Interviewer: The target is the siderophore-interacting protein from Agromyces.

Its sequence is: MRYHAVHEFRVAAEHGDVGRLEAALDPEVAVVVESREPGRSRARVVKGVRDAITVLVHGMAARAGRRIVERSVNGQAGLLVTQDGEATALVNVDFTGSRVSVVWIRVRPDLLRHWNRV

The starting minibinder is: MSEEDEIVRILIRYFSFRLRLAPAMRRDDSDDIDLYYNRIRRMIARLLIALASARNRDSGGSSVTEVDLDDLFDFLLRLRAERRR

Predicted complex (target, then binder):
Amino acid sequence: MRYHAVHEFRVAAEHGDVGRLEAALDPEVAVVVESREPGRSRARVVKGVRDAITVLVHGMAARAGRRIVERSVNGQAGLLVTQDGEATALVNVDFTGSRVSVVWIRVRPDLLRHWNRV
Amino acid sequence: MSEEDEIVRILIRYFSFRLRLAPAMRRDDSDDIDLYYNRIRRMIARLLIALASARNRDSGGSSVTEVDLDDLFDFLLRLRAERRR
Repeated sequence: MRYHAVHEFRVAAEHGDVGRLEAALDPEVAVVVESREPGRSRARVVKGVRDAITVLVHGMAARAGRRIVERSVNGQAGLLVTQDGEATALVNVDFTGSRVSVVWIRVRPDLLRHWNRV
Repeated sequence: MSEEDEIVRILIRYFSFRLRLAPAMRRDDSDDIDLYYNRIRRMIARLLIALASARNRDSGGSSVTEVDLDDLFDFLLRLRAERRR
């Protein structure tokens, strides 16, 4: 489990802290934004630190009603994003060495627009 | 289509459906299904990253690639079936 590293990632993302995100992310990081409806799943892949930070800040930075909670997701340290008390996204975080290499986000389809800004 | 391929497909769909966005908190326990889910998710992430890299070279460097995961799985299962003799 990578609880400390996931915590540092959450704090950086929640505060929109570009410098700390740059330090936490692998240079080859990818963000996968998965949206699903019954019988259909789509994924958007955003590669690279600069575009990854843009997506992560738009989807995770603090704003009215949004909360990010550290939770076990699929048996690993991960994140739950809520809006006004309702779950909007589940986040799995993968590491290469000490740095985040993949952020896999499962998002409610009606909220996908908050994660597609590059 | 082999039984292995169908099991992989079922596991991805099963965990995706089970982990809908409702706040279904899971304890950190010995659920083997979570282990297989994470293994499959990481494999698919590698494939998506490789596909995105190839498309960025072809499309002049766009950093965003959209993939239909159901189509991807269908394609991979067909390739595996064609390679068996």

Designer: All structures and effects on binding here are computed predictions, not measurements.

Interviewer: P23, in the binder's first helix, only grazes target L80 and A87. What does P23W do?

Designer: It is predicted to be damaging. The tryptophan finds no lasting partner and the binder shifts, perhaps to accommodate its bulk.

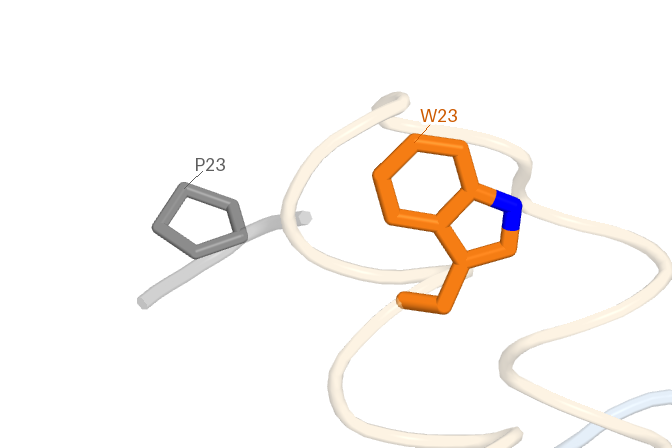
P23W, with the old binder overlaid on the new pose, the old side chain gray and the new orange; target residues, elsewhere blue, are too distant to appear. Throughout, dashed lines are the polar contacts of just the one model drawn; the text goes by what most predictions agree on, which may be fewer bonds.

Interviewer: And V67F/R80A? In the binder's strand, V67 pairs backbones with target A43, while R80 in the third helix has no stable contact.

Designer: The pair is predicted to be advantageous and becomes the parent, the design that further variants build on. F67 keeps the backbone bond and rests against target V45. Its ring plausibly covers more hydrophobic surface, though neither substitution is tested alone.

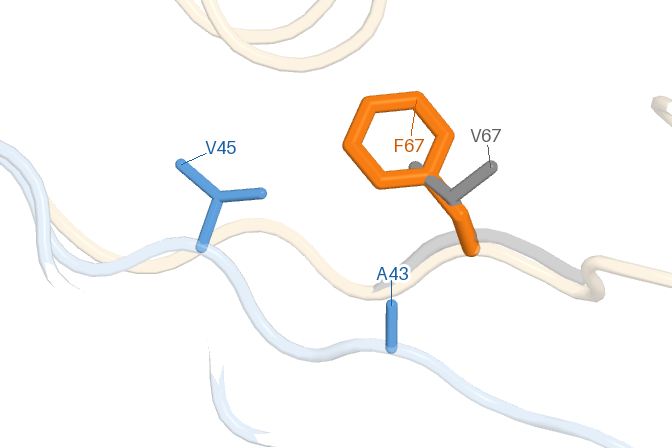
V67F beside target A43 and V45.

Interviewer: What about I49T/S53A in the second helix? I49 contacts target A30 and K47, and S53 hydrogen-bonds to that lysine.

Designer: Severely damaging, in the prediction. T49 keeps K47 but loses A30, and A53 cannot make the side-chain hydrogen bond. Some first-helix contacts also vanish. Reduced hydrophobic cover and the missing bond may both matter.

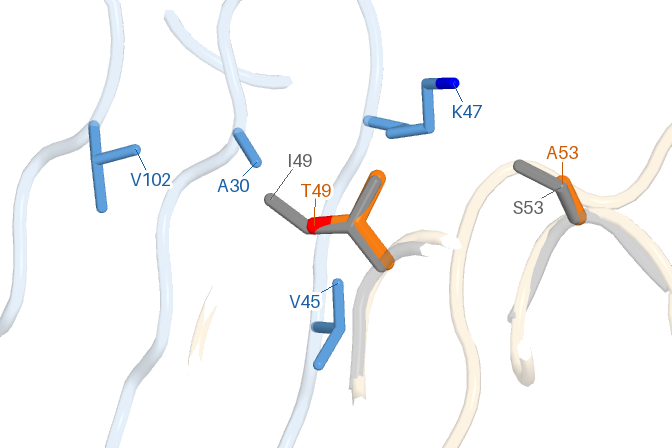
I49T/S53A with target A30, V45, K47 and V102.

Interviewer: T65W/D68H alters the strand, where T65 pairs backbones with target V45 and D68 brushes target S41. How does it fare?

Designer: It is predicted to be strongly damaging. The pairing survives, W65 reaches target K47 and H68 meets target R42, but first-helix contacts are lost. The larger side chains may disturb how the binder sits.

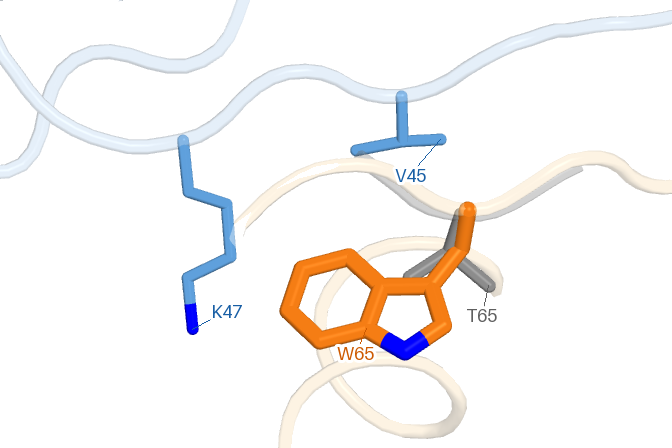
T65W beside target V45 and K47.

Interviewer: Consider N38Q/D70E. Binder N38, in the second helix, hydrogen-bonds to target Q76 and the N74 backbone. D70, in the third, bonds to the backbone of target R40 and S41.

Designer: That variant is predicted to be damaging. Those bonds disappear, leaving Q38 skimming the surface and E70 against target G39. Each side chain keeps its chemistry but grows by a carbon, which probably spoils the bonding geometry.

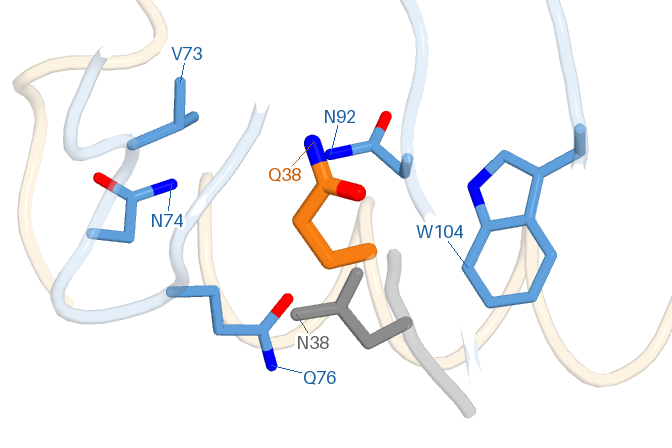
N38Q among target V73, N74, Q76, N92 and W104.

Interviewer: Strand residue V64 lies against target R44, V46 and V118. What happens with V64I?

Designer: It is predicted to be tolerated, with no real gain, so the parent stays. I64 retains V46 and V118 but loses R44. Either branched hydrophobic residue seems to serve.

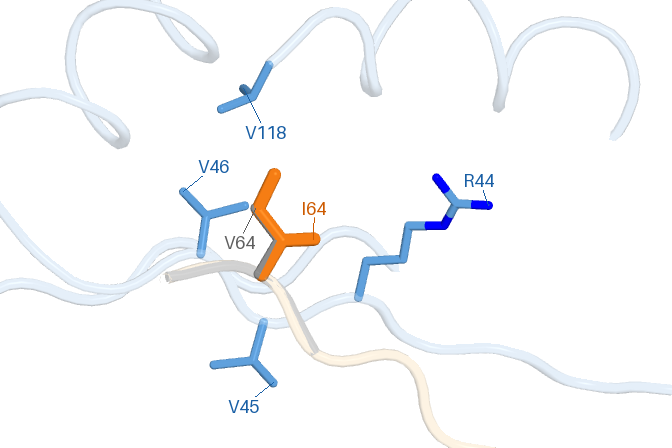
V64I with target R44, V45, V46 and V118.

Interviewer: And D34K/A52L, at opposite ends of the second helix? D34 touches target N74 and bonds to the G75 backbone, while A52 sits against target V45.

Designer: The prediction is that it is severely damaging. K34 still touches N74 but loses the bond. L52 adds target K47, while contacts with target R106 fall away elsewhere. Charge reversal or crowding by leucine could be responsible.

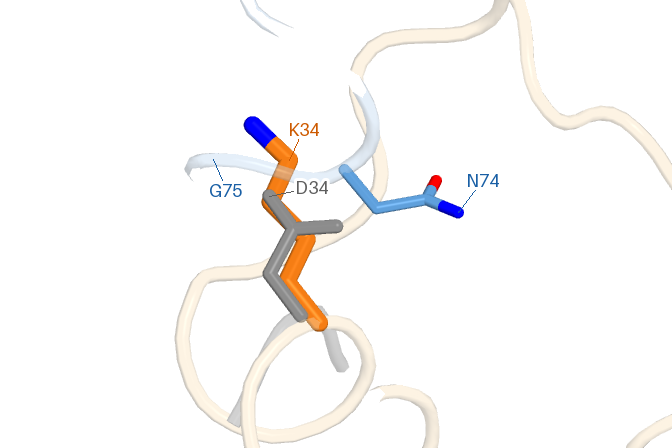
D34K near target N74 and G75.

Interviewer: What of P23K/N38D? In this parent, P23 has no stable partner, and N38 bonds to target N74 and Q76.

Designer: It is predicted to be damaging. K23 engages nothing consistently, and D38 merely grazes Q76. Aspartate lacks the amide's hydrogen-bond donor, which may explain the lost bonds, although replacing the proline could also contribute.

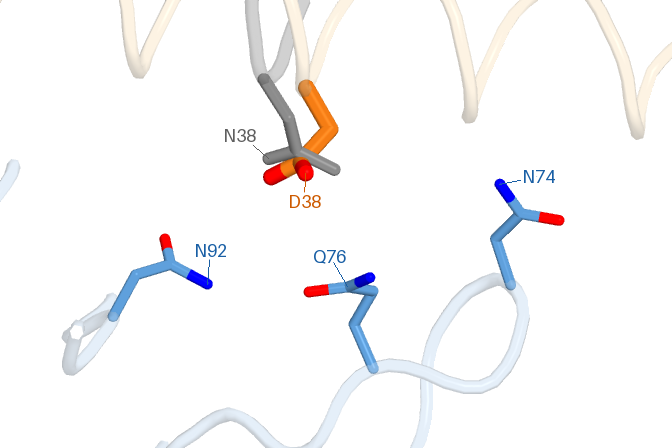
N38D with target N74, Q76 and N92.

Interviewer: Y37, in the second helix, leans on target N74 and R106 and hydrogen-bonds to the latter. How does Y37Q do?

Designer: It is predicted to be advantageous and is carried forward. Q37 has no persistent contact, but the binder repositions: its R41 bonds to target N92 and its R42 meets target W104. Removing the ring may permit a better overall fit. Yet first-helix contacts are lost and binder R41 approaches the similarly charged target R106, so contacts alone don't explain the gain.

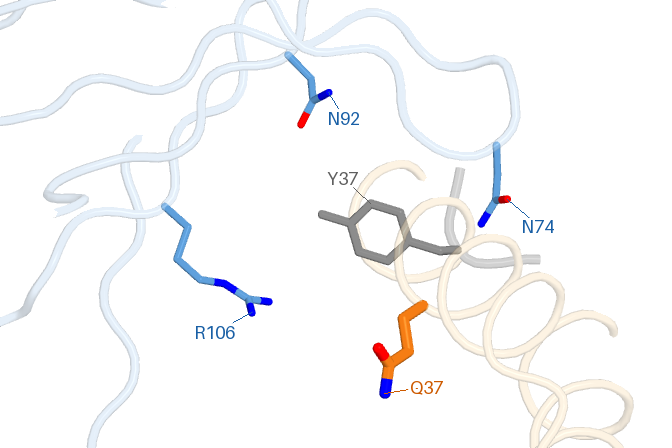
Y37Q with target N74, N92 and R106.

Interviewer: And L48A/T65S? Helical L48 now lightly touches target V32, A43 and V45, and T65 pairs backbones with V45.

Designer: Together they are predicted to be damaging. A48 grazes only V45, while S65 keeps the pairing. Leucine may fill useful space, and threonine generally favors strands more than serine does, so either loss could matter.

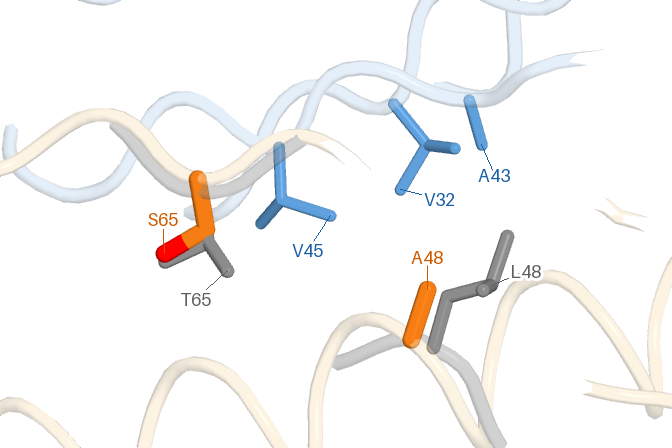
L48A/T65S beside target V32, A43 and V45.

Interviewer: S53N/S63T surrounds target K47. Binder S53 hydrogen-bonds to it, while S63 pairs with its backbone and bonds to target D51. What follows?

Designer: This variant is predicted to be advantageous and becomes the parent. N53 both bonds to K47 and lies against it. T63 keeps the pairing but drops D51, and neighboring binder S62 gains a bond to the K47 backbone. Asparagine's reach and threonine's strand preference may each help.

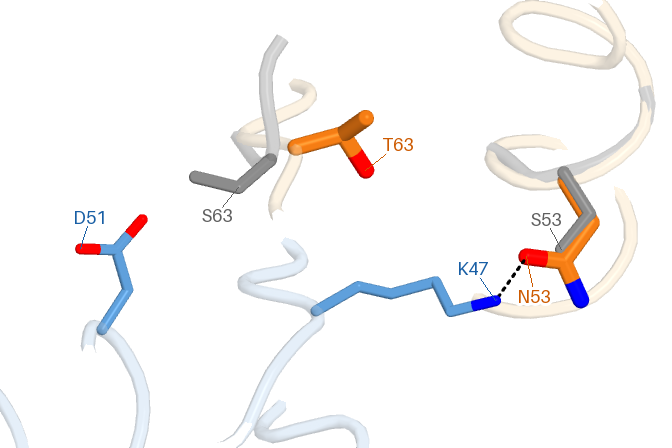
S53N/S63T with target K47 and D51.

Interviewer: How about D34G/V64I? D34 now just brushes target V73 and N74, and V64 contacts target R44 and V46.

Designer: It comes out as damaging in the prediction. I64 keeps both contacts and G34 grazes N74, but binder R42 leaves target W104. Since V64I is tolerated in an earlier parent, suspicion falls on losing the aspartate, with glycine perhaps loosening the helix.

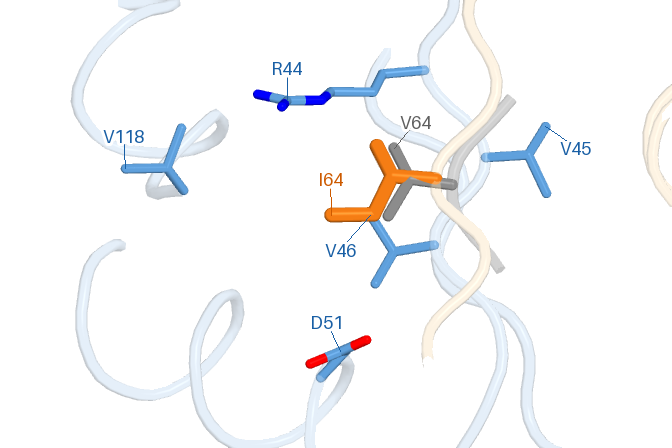
V64I among target R44, V45, V46, D51 and V118.

Interviewer: And E3L/R39E? E3 in the first helix has no regular target contact, and R39 in the second hydrogen-bonds to target Q76.

Designer: The pair is predicted to be tolerated, leaving the parent unchanged. L3 remains unengaged and E39 still bonds to Q76. Glutamine can both donate and accept hydrogen bonds, which may let it partner either charge.

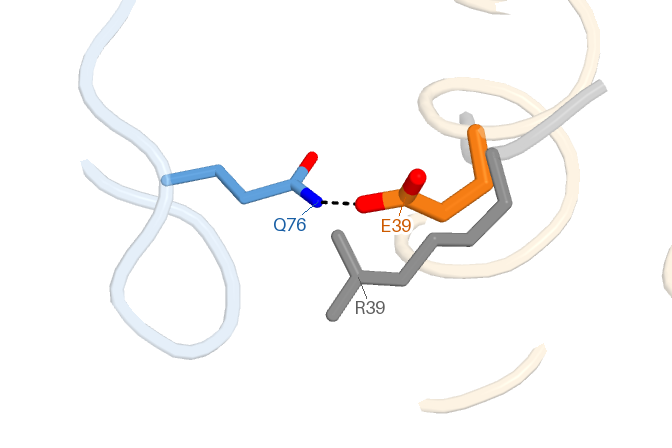
R39E beside target Q76.

Interviewer: L35S/N53W changes the second helix, where L35 touches target N74 and N53 bonds to and rests against target K47. What is the result?

Designer: It is predicted to be highly damaging. S35 loses its contact, and W53 touches K47 without the hydrogen bond. The bond from binder S62 goes too. As with alanine at 53, the missing polar link may matter, but both cases involve a second substitution.

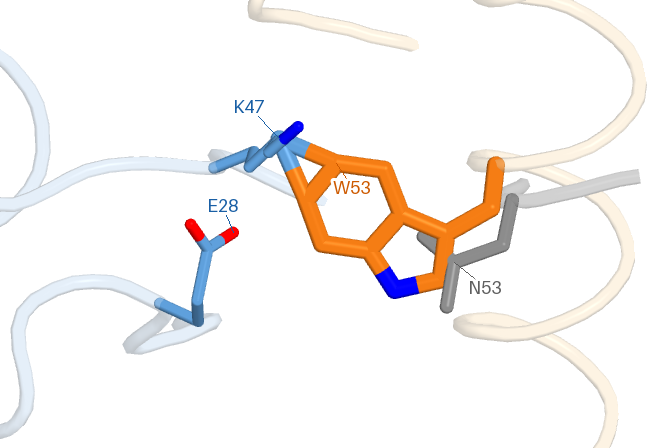
N53W near target E28 and K47.

Interviewer: Strand residue E66 lies along target R44 and forms a salt bridge with it. What does E66D change?

Designer: Little overall: it is predicted to be tolerated and isn't kept. The shorter aspartate gives up the close fit but preserves the salt bridge, suggesting that charge matters more than length here.

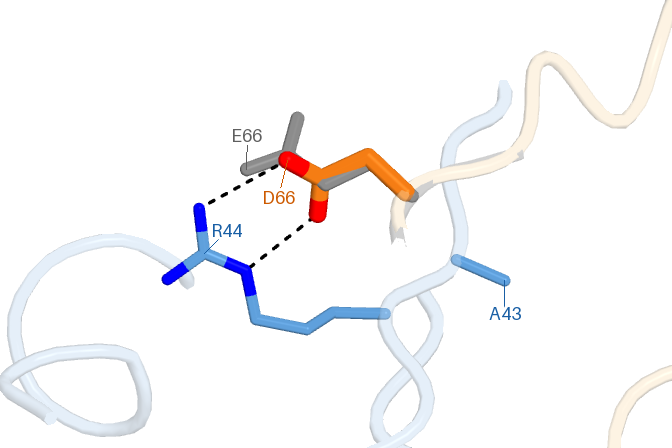
E66D with target A43 and R44.

Interviewer: And D68E, where the strand's aspartate only brushes target S41?

Designer: That substitution is predicted to be damaging. E68 reaches target R42, but the second helix rearranges its contacts around target N74, and binder R42 loses target W104. A longer residue here may nudge the binder out of place, which would also fit the histidine variant.

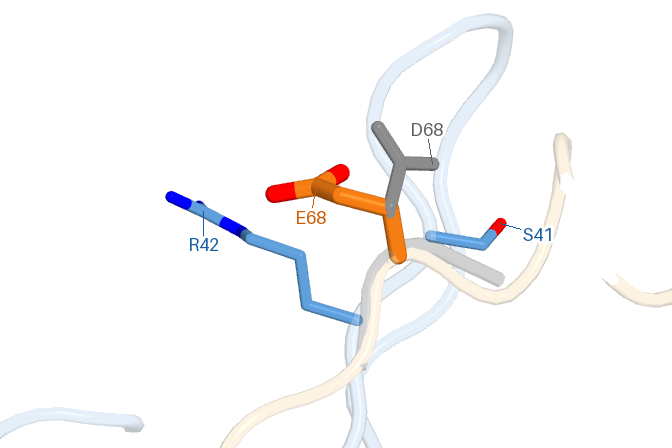
D68E beside target S41 and R42.

Interviewer: Which design is best overall?

Designer: The one carrying Y37Q/S53N/S63T/V67F/R80A, whose predicted binding is far better than the starting design's, with a confidently modelled interface.

Its sequence is: MSEEDEIVRILIRYFSFRLRLAPAMRRDDSDDIDLYQNRIRRMIARLLIALANARNRDSGGSTVTEFDLDDLFDFLLRLAAERRR

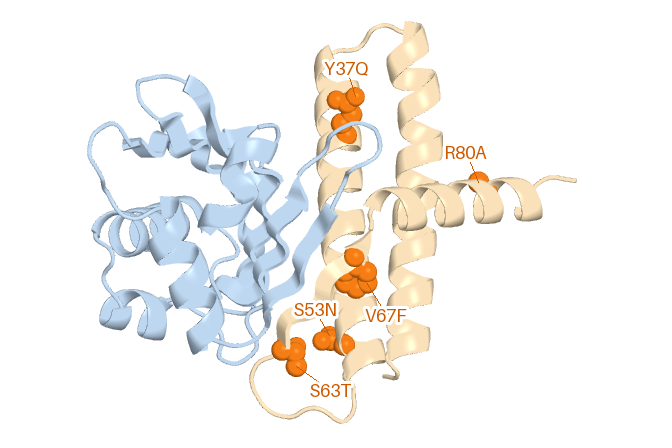
The final complex, with the target pale blue, the binder pale orange and side chains that differ from the start as orange spheres.

Interviewer: What does this target want from a binder?

Designer: The predictions favor a strand whose positions 63, 65 and 67 pair with the backbone of target K47, V45 and A43, using threonine, threonine and phenylalanine in the best design. Valine or isoleucine suits binder position 64, and an acid at 66 complements target R44. Binder L69 and D70 extend the interface around target S41.

Along the second helix, the favored design places hydrophobic A45, I49 and A52 over target A30, V32, V45, V102 and W104. Binder R42 and R46 form salt bridges with target D94, and N53 hydrogen-bonds to target K47. Glutamine is preferred over tyrosine at binder position 37.

The predictions discourage tryptophan at binder position 23 and longer residues at 68. With less certainty, because the substitutions come in pairs, they also discourage shrinking L35, L48 or I49, enlarging A52, and replacing D34, N38, T65 or D70. An added local contact is a poor guide unless the rest of the binder stays well seated.